Tuning a minibinder against an N-acetyltransferase domain

The target was an N-acetyltransferase domain-containing protein, possibly represented by just one of its domains. Its binding site combined several strand residues, parts of the neighboring helices and the loop at the C-terminus.

Target sequence: MAVSDIEIRDDRAAGRLEGVTAGEVVGRIEYFVLEAPARALVPVHTIVEPAHEGQGIAGSLARELYGIARREGVTVAPLCPYVVKWAERHPDEAPAADPELLRAAKEWLVAHPGLF

Starting binder, 79 residues: SFEEIKEIFRIIIEIIEELLEEQAGEEAEKNPLYKRVIYNIKDVKYSLEDEDGADEELLMIWFRRALEYFEKFLKEIRQ

Predicted structure:
């Protein structure tokens, strides 16, 4: 499937992995970085503009997130339901996170109710 | 039972969606709190549809967050 029209940008400071088409953000993964017990990228929401749904944008974002983690030598600990199911469908690209890491990610989210 | 809890969550989410639609308008839909209710509702609904063993803890997290954002949104617009 061709995704050549979509540029994916990682805004690490904002915790957003954005898909851009024609200068407009058409989808994103919102994430945070967990530092303990190990460094991980934690996707929380996958958001695609309604006009662009069904074009594979969310899957492309999930794939790039795992690619970024791999290149940085860190784990993805997904809480986002879309990314959880995407990872189950792509085990060769999406190594499972340790249960302890997933627990820490959940605890972080609970501790920060004003975020996400 | 947890299945009964999921059915209650489904009903409550539908009510929240209806109430959000009644508040819908250009100004309301630009409100960050309105958007956060929508995002967390989507995660609840996705989790409720997972027949292969939805993560009960995450479902509770998404549901509580949706309610908290909805409450904050209502307080803000009641000024």
């Amino acid at each position: 499937m061709a995704v050549s029209d979509i540029e994916i940008r990682d805004d690490r400071a904002a915790g957003r992995l954005e898909g851009v088409t024609a200068g407009e953000v058409v989808g994103r993964i919102e994430y945070f970085v967990l530092e303990a017990p190990a460094r991980a990228l934690v996707p929380v929401h996958t958001i695609v503009e309604p006009a662009h749904e069904g074009q594979g944008i969310a899957g492309s974002l999930a794939r790039e997130l795992y690619g970024i983690a791999r290149r940085e030598g860190v784990t993805v600990a997904p809480l986002c339901p879309y990314v959880v199911k995407w990872a189950e469908r792509h085990p060769d690209e999406a190594p499972a996170a340790d249960p302890e890491l997933l627990r820490a990610a959940k605890e972080w989210l609970v501790a920060h109710p004003g975020l996400f | 039972s947890f299945e009964e809890i999921k059915e209650i969550f489904r009903i409550i989410i539908e009510i929240i969606e209806e109430l959000l639609e009644e508040q819908a308008g250009e100004e309301a839909e630009k409100n960050p709190l309105y958007k956060r209710v929508i995002y967390n509702i989507k995660d609840v609904k996705y989790s409720l549809e997972d027949e292969d063993g939805a993560d009960e803890e995450l479902l509770m997290i998404w549901f509580r967050r949706a309610l908290e954002y909805f409450e904050k949104f209502l307080k803000e617009i009641r000024q």

The binder engaged this site through its third and fourth helices and the loop between them. Helix 3 lay across the target's His45, Ile47 and Pro81, while helix 4 ran from around the target's Leu79 and Lys106 to its terminal Phe116. All structures and outcomes here are a structural model's predictions, plausible but untested by experiment. Each variant was made from the working design, meaning the best one up to that point.

The first variant combined D55E and L58R. The binder's Asp55, in the loop, formed a salt bridge with target Lys106, and its Leu58, on helix 4, rested against target Leu79 and Lys106. The calculation disfavored the pair. Glu55 kept the bridge, but Arg58 retained only Leu79. A positive charge beside the lysine may have been unwelcome, though the two mutations were not separated.

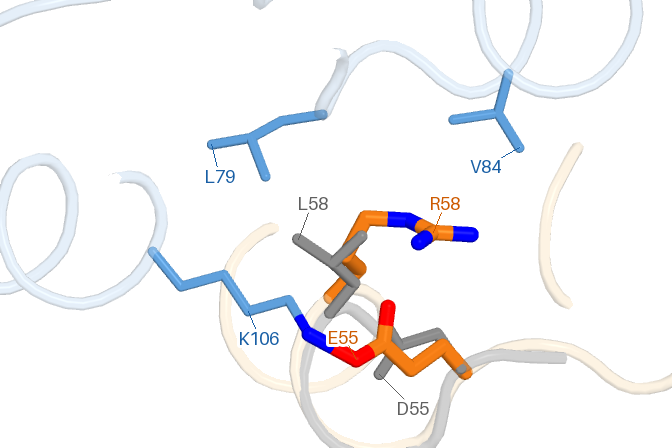
L58R and D55E near target Leu79, Val84 and Lys106, with old side chains gray, new ones orange and target residues blue. Only one of the repeated predictions is pictured each time, with dashes for its possible hydrogen bonds; the description keeps to bonds found in a majority of the models.

Next, D55E was paired with Y46K, replacing a helix 3 tyrosine that touched the target's Pro81, Tyr82 and Lys85. The modelled interaction got weaker. Glu55 again held the bridge to target Lys106, while Lys46 reached only Pro81. Lost packing could explain this, although D55E, common to both variants, could also have contributed.

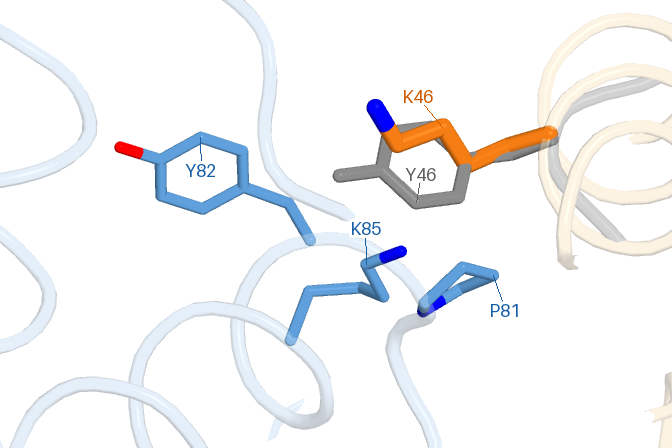
Y46K beside target Pro81, Tyr82 and Lys85.

R36W and E57A came together. On helix 3, Arg36 paired with target Glu30 and touched Phe116, close to the target's like-charged Arg16 and Arg28; on helix 4, Glu57 bridged to target Lys106. The predicted effect was strongly negative. Trp36 only grazed target Gly114, and Ala57 made no lasting contact. Removing both salt bridges probably contributed.

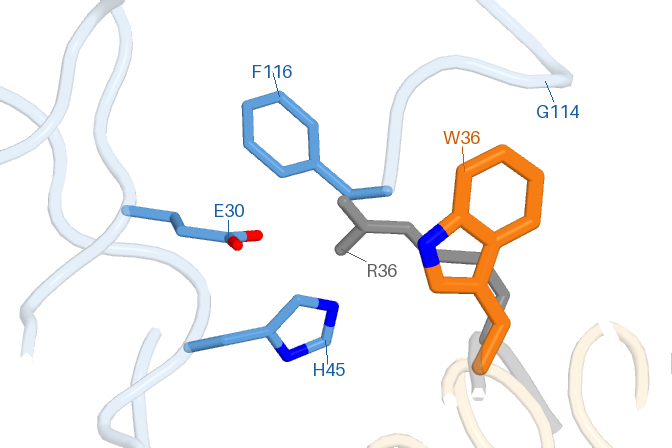
R36W with target Glu30, His45, Gly114 and Phe116.

L58V shortened the leucine lying against target Leu79 and Lys106. The prediction hardly moved, and the starting sequence remained the working design. Val58 kept Lys106 but lost Leu79, suggesting that a smaller aliphatic group was adequate here.

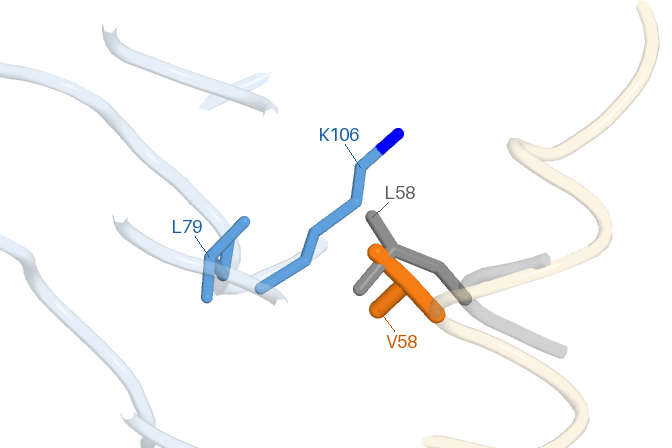
L58V beside target Leu79 and Lys106.

W62F changed the helix 4 tryptophan seated among the target's Val44, Leu79, Pro81 and Leu109. The calculation favored it, and it became the working design. Phe62 touched target Val44, His45, Leu79 and Pro81, and the binder's Arg65 gained hydrogen bonds to the backbone of target His112 and Phe116. The smaller ring may have fitted this hydrophobic patch better, letting the helix settle against the target's tail.

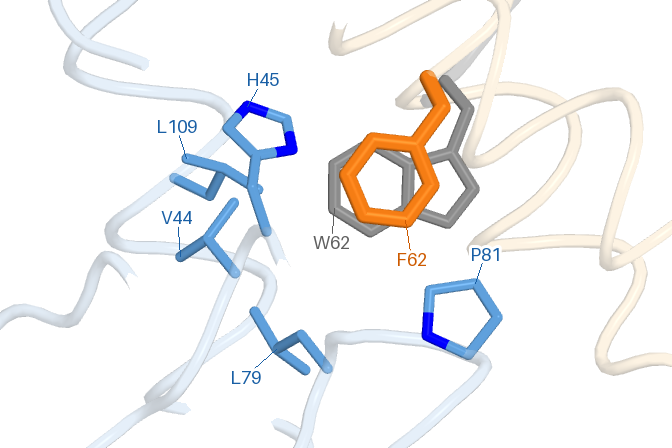
W62F among target Val44, His45, Leu79, Pro81 and Leu109.

F62P then put proline in place of that ring, which spanned the patch from target Val44 to Pro81. The modelled interaction became much weaker. Pro62 had no stable contact with the target. It presumably left the patch uncovered and, lacking a backbone amide hydrogen, may also have disturbed helix 4.

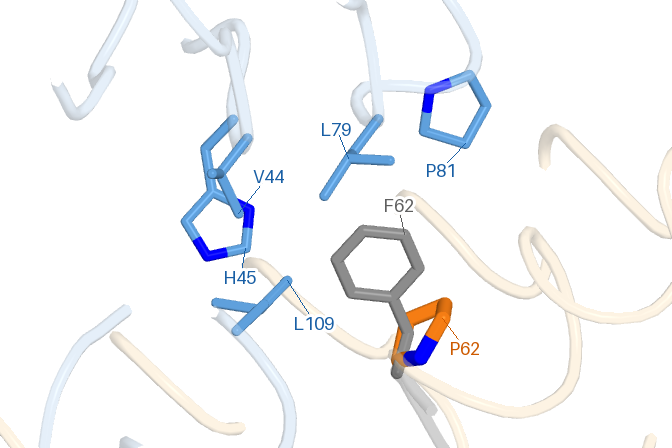
F62P among target Val44, His45, Leu79, Pro81 and Leu109.

Y46W and I61H altered the tyrosine facing target Pro81, Tyr82 and Lys85 and the helix 4 isoleucine facing target Lys106 and Val110. The predicted effect was neutral, and neither was kept. Trp46 met the target's Thr46, Pro81 and Tyr82, and His61 its Leu109 and Val110. The binder's Glu57 lost its salt bridges, so gains and losses may have cancelled.

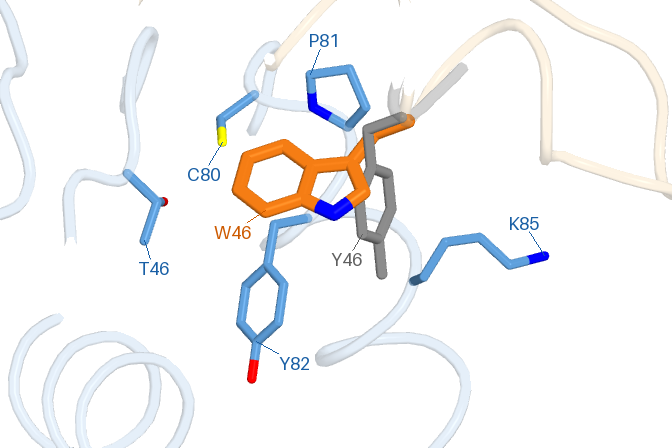
Y46W with target Thr46, Cys80, Pro81, Tyr82 and Lys85.

L58Y placed an aromatic ring where leucine met target Leu79 and Lys106. It was heavily disfavored by the calculation. Tyr58 kept both neighbors and added target Val84 and a hydrogen bond to the Pro78 backbone, while the binder's Glu57 lost a bridge to target Arg103. The contacts hardly explain so large a penalty; perhaps the ring was too bulky.

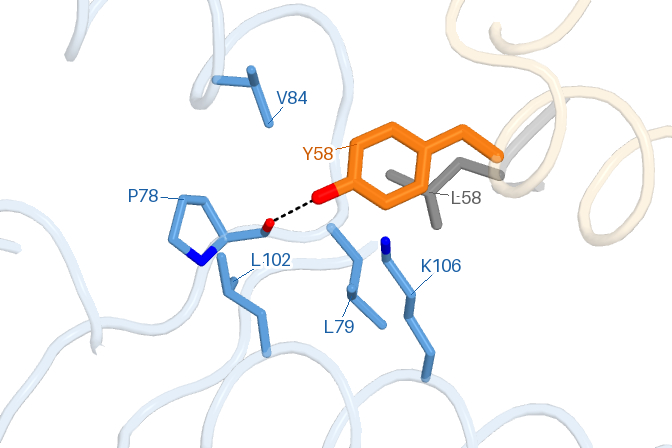
L58Y with target Pro78, Leu79, Val84, Leu102 and Lys106.

Another variant joined D43Y to E68S. Asp43, on helix 3, hydrogen-bonded to target His45 and touched Pro81, whereas Glu68, on helix 4, merely brushed target Pro113. The modelled interaction weakened sharply. Tyr43 kept only Pro81, and Ser68 made no persistent contact. I suspect crowding by the tyrosine, but its effect was not isolated.

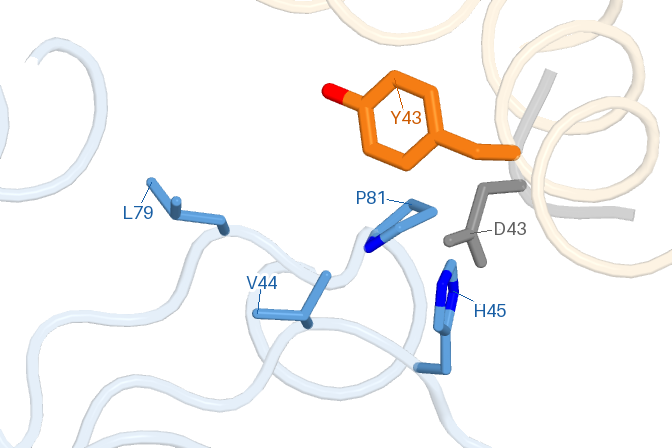
D43Y near target Val44, His45, Leu79 and Pro81.

D43Q exchanged the same aspartate, the partner of target His45, for a longer, neutral amide. The calculation showed no real preference, so aspartate stayed. Gln43 lay against target His45 and Pro81 and hydrogen-bonded to the Val44 backbone. A negative charge was apparently dispensable here.

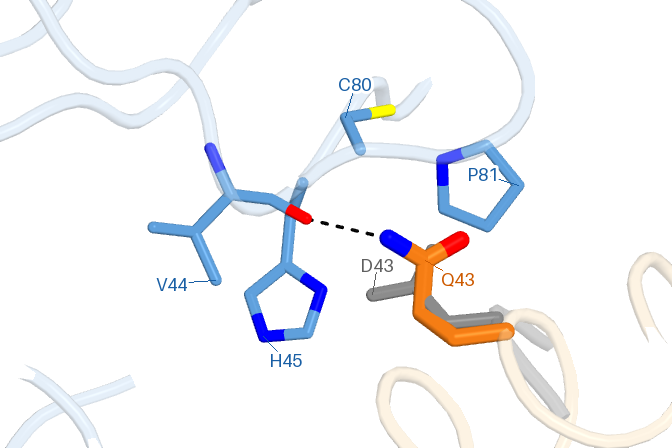
D43Q near target Val44, His45, Cys80 and Pro81.

R36A trimmed an arginine that, in the working design, hydrogen-bonded to the backbone of target Gly114. The modelled interaction was essentially unchanged, and the mutation was not retained. Ala36 held no contact with the target, implying that the arginine contributed little in this background.

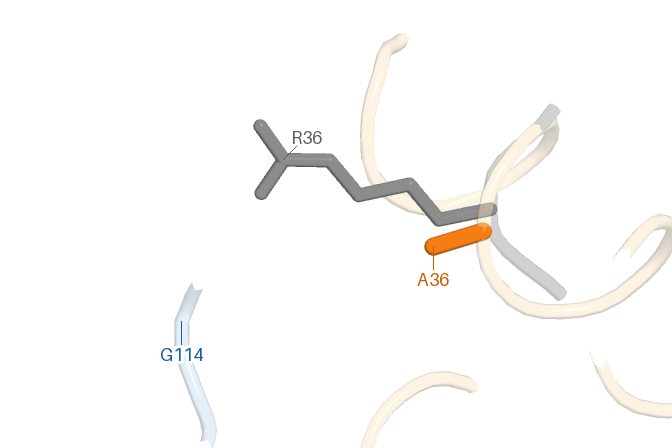
R36A beside target Gly114.

With L58F, phenylalanine replaced the leucine against target Leu79 and Lys106. The predicted effect was large and negative. Phe58 added target Val84, but the binder's Asp55 lost its bridge to Lys106, and its Ile61 lost target Val110. As with tyrosine, the ring probably won its extra contact at the expense of the surrounding fit.

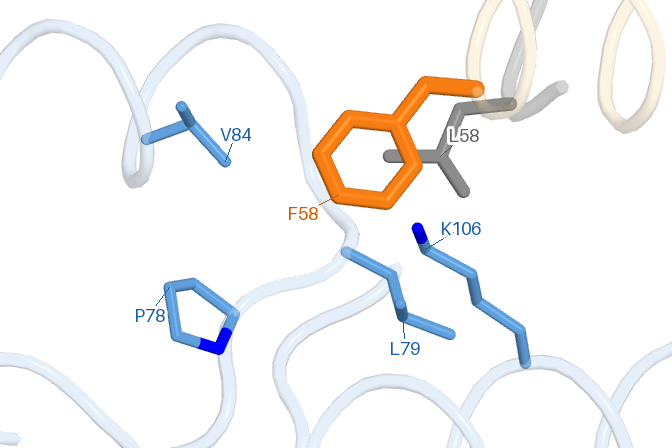
L58F with target Pro78, Leu79, Val84 and Lys106.

F62V substituted valine for the ring touching target Val44, His45, Leu79 and Pro81. This weakened the modelled interaction. Val62 made no sustained contact, so hydrophobic character seemed insufficient without the length to reach the patch.

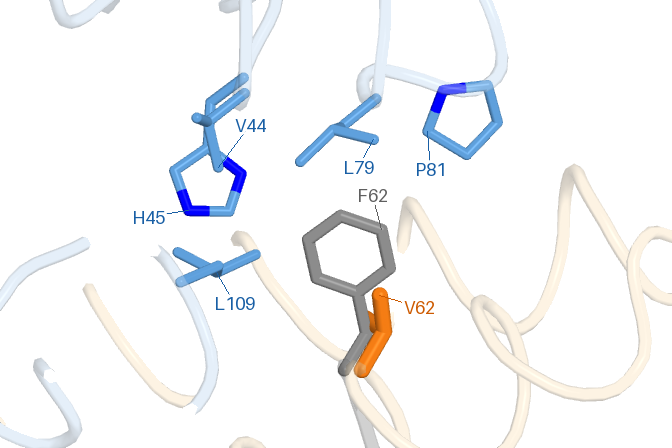
F62V among target Val44, His45, Leu79, Pro81 and Leu109.

D43I made the residue beside target His45 and Pro81 nonpolar. It came out about even in the calculation and was not adopted. Ile43 touched both residues without the hydrogen bond, suggesting that packing could stand in for the polar contact.

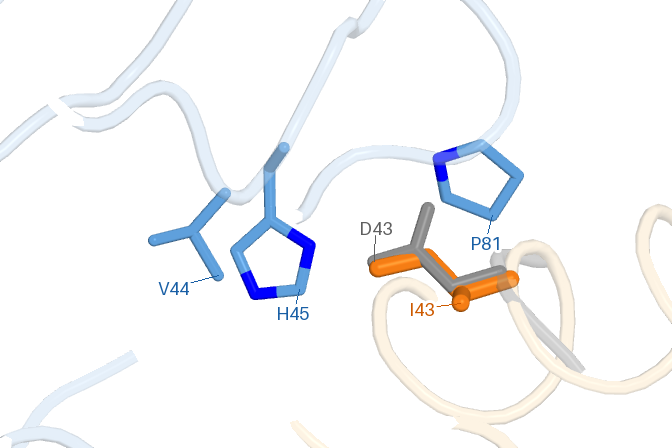
D43I near target Val44, His45 and Pro81.

G25N changed a binder loop glycine that had no regular partner on the target. The predicted effect was negligible, and glycine stayed. Asn25 found no partner either, as expected away from the interface.

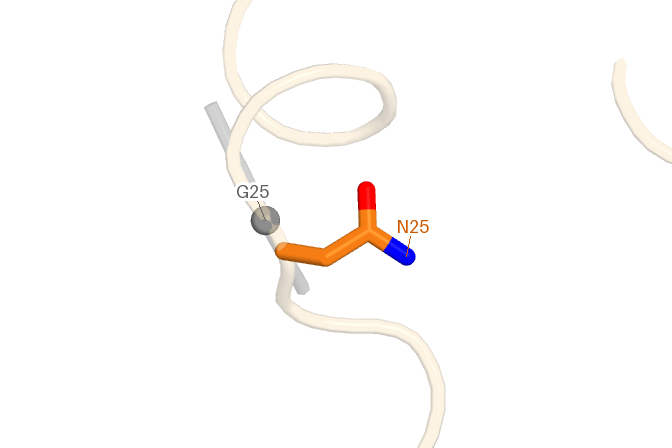
G25N in a binder loop, with no target residue near enough to draw.

D43Y returned alongside S47L, both on helix 3. Asp43 bonded to target His45 and touched Pro81, which the binder's Ser47 scarcely reached. The calculation strongly disfavored the combination. Tyr43 contacted target His45, Cys80 and Pro81 and bonded to the Thr46 backbone, while Leu47 met Pro81. However, the binder's Tyr39, Asp50 and Glu57 all gave up contacts. Tyrosine may again have been too large, although it was never tried alone.

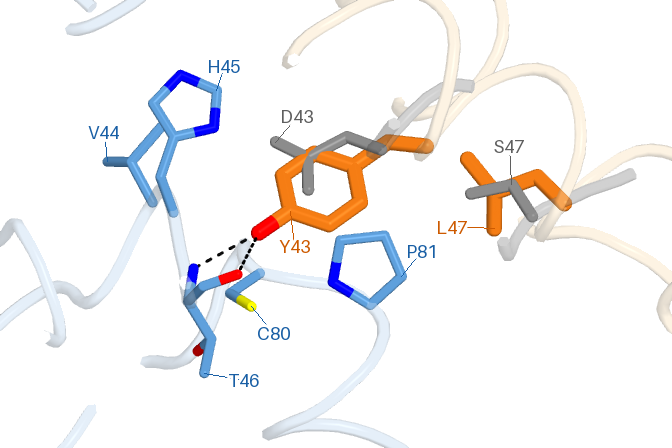
D43Y and S47L with target Val44, His45, Thr46, Cys80 and Pro81.

D43N and Y46I replaced the aspartate bonded to target His45 and the tyrosine against target Pro81, Tyr82 and Lys85. The modelled interaction got stronger, and both joined W62F in the working design. Asn43 kept the His45 bond and added one to the target's Val44 backbone, while Ile46 still covered Pro81 and Tyr82. The binder's Lys42 also gained a bond to the backbone of target Thr46. An amide that both donates and accepts hydrogen bonds plausibly suited this strand, but the credit belongs to the pair.

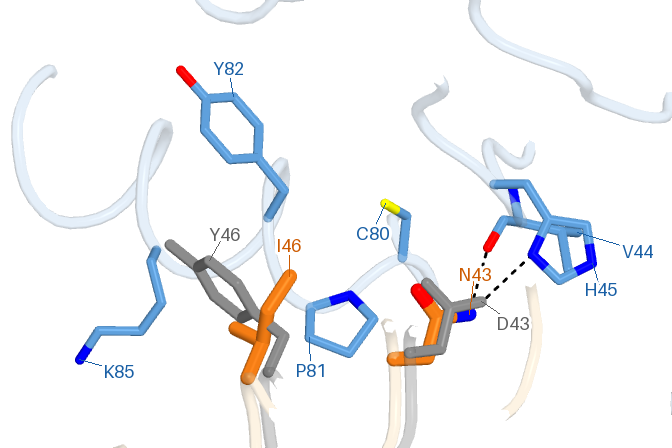
D43N and Y46I with target Val44, His45, Cys80, Pro81, Tyr82 and Lys85.

V37A shortened a helix 3 valine that did not consistently touch the target. The prediction stayed about level, and valine was retained. Ala37 likewise made no stable contact. The binder's Ile46 lost target Tyr82 and its Phe62 lost target Val44, apparently at little cost.

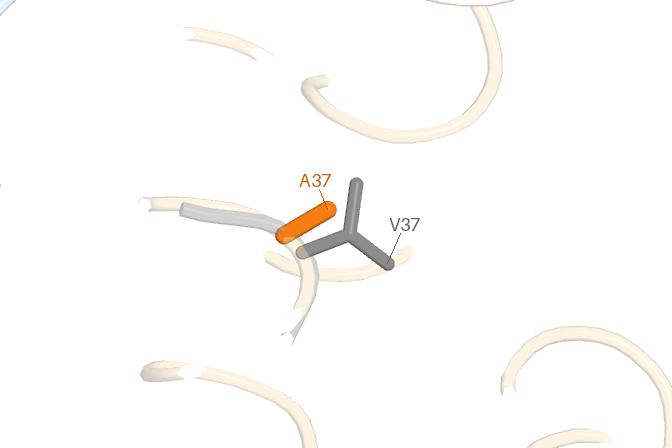
V37A on binder helix 3, with no target residue near enough to draw.

The best design overall carried W62F, D43N and Y46I. The calculation favored it over the start by a wide margin, and its interface was predicted with confidence.

Final binder: SFEEIKEIFRIIIEIIEELLEEQAGEEAEKNPLYKRVIYNIKNVKISLEDEDGADEELLMIFFRRALEYFEKFLKEIRQ

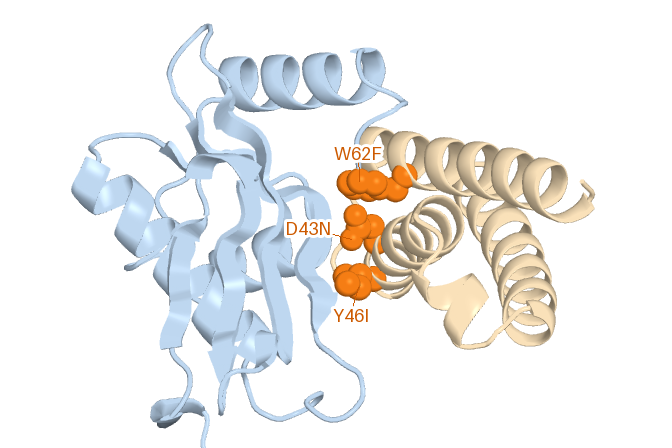
The final complex, with the target pale blue, the binder pale orange and the side chains changed by D43N, Y46I and W62F as orange spheres.

For this target, the predictions favored side chains of carefully matched size around its Val44, Leu79 and Pro81. At binder position 62, phenylalanine did better than tryptophan, valine and especially proline. Position 58 suited leucine or valine; aromatic rings were strongly disfavored despite their extra contacts, and arginine was suspect. On helix 3, the preferred combination was Asn43, hydrogen-bonded to the target strand, with a hydrophobic Ile46 over target Pro81 and Tyr82. Position 43 also tolerated glutamine and isoleucine, whereas tyrosine there and lysine at 46 appeared only in disfavored pairs.

Around that center, the favored model placed the binder's acidic Asp50, Asp52, Asp55 and Glu57 opposite the target's Lys85, Arg103 and Lys106. The binder's Tyr39 lay on the strands, its Ile61 against target Lys106 and Val110, and its Arg65 and Tyr69 hydrogen-bonded to the backbone of the target's tail, though none of these was mutated alone. The predictions favored keeping that surrounding network while covering the hydrophobic center, and avoiding bulky rings at binder positions 43 and 58.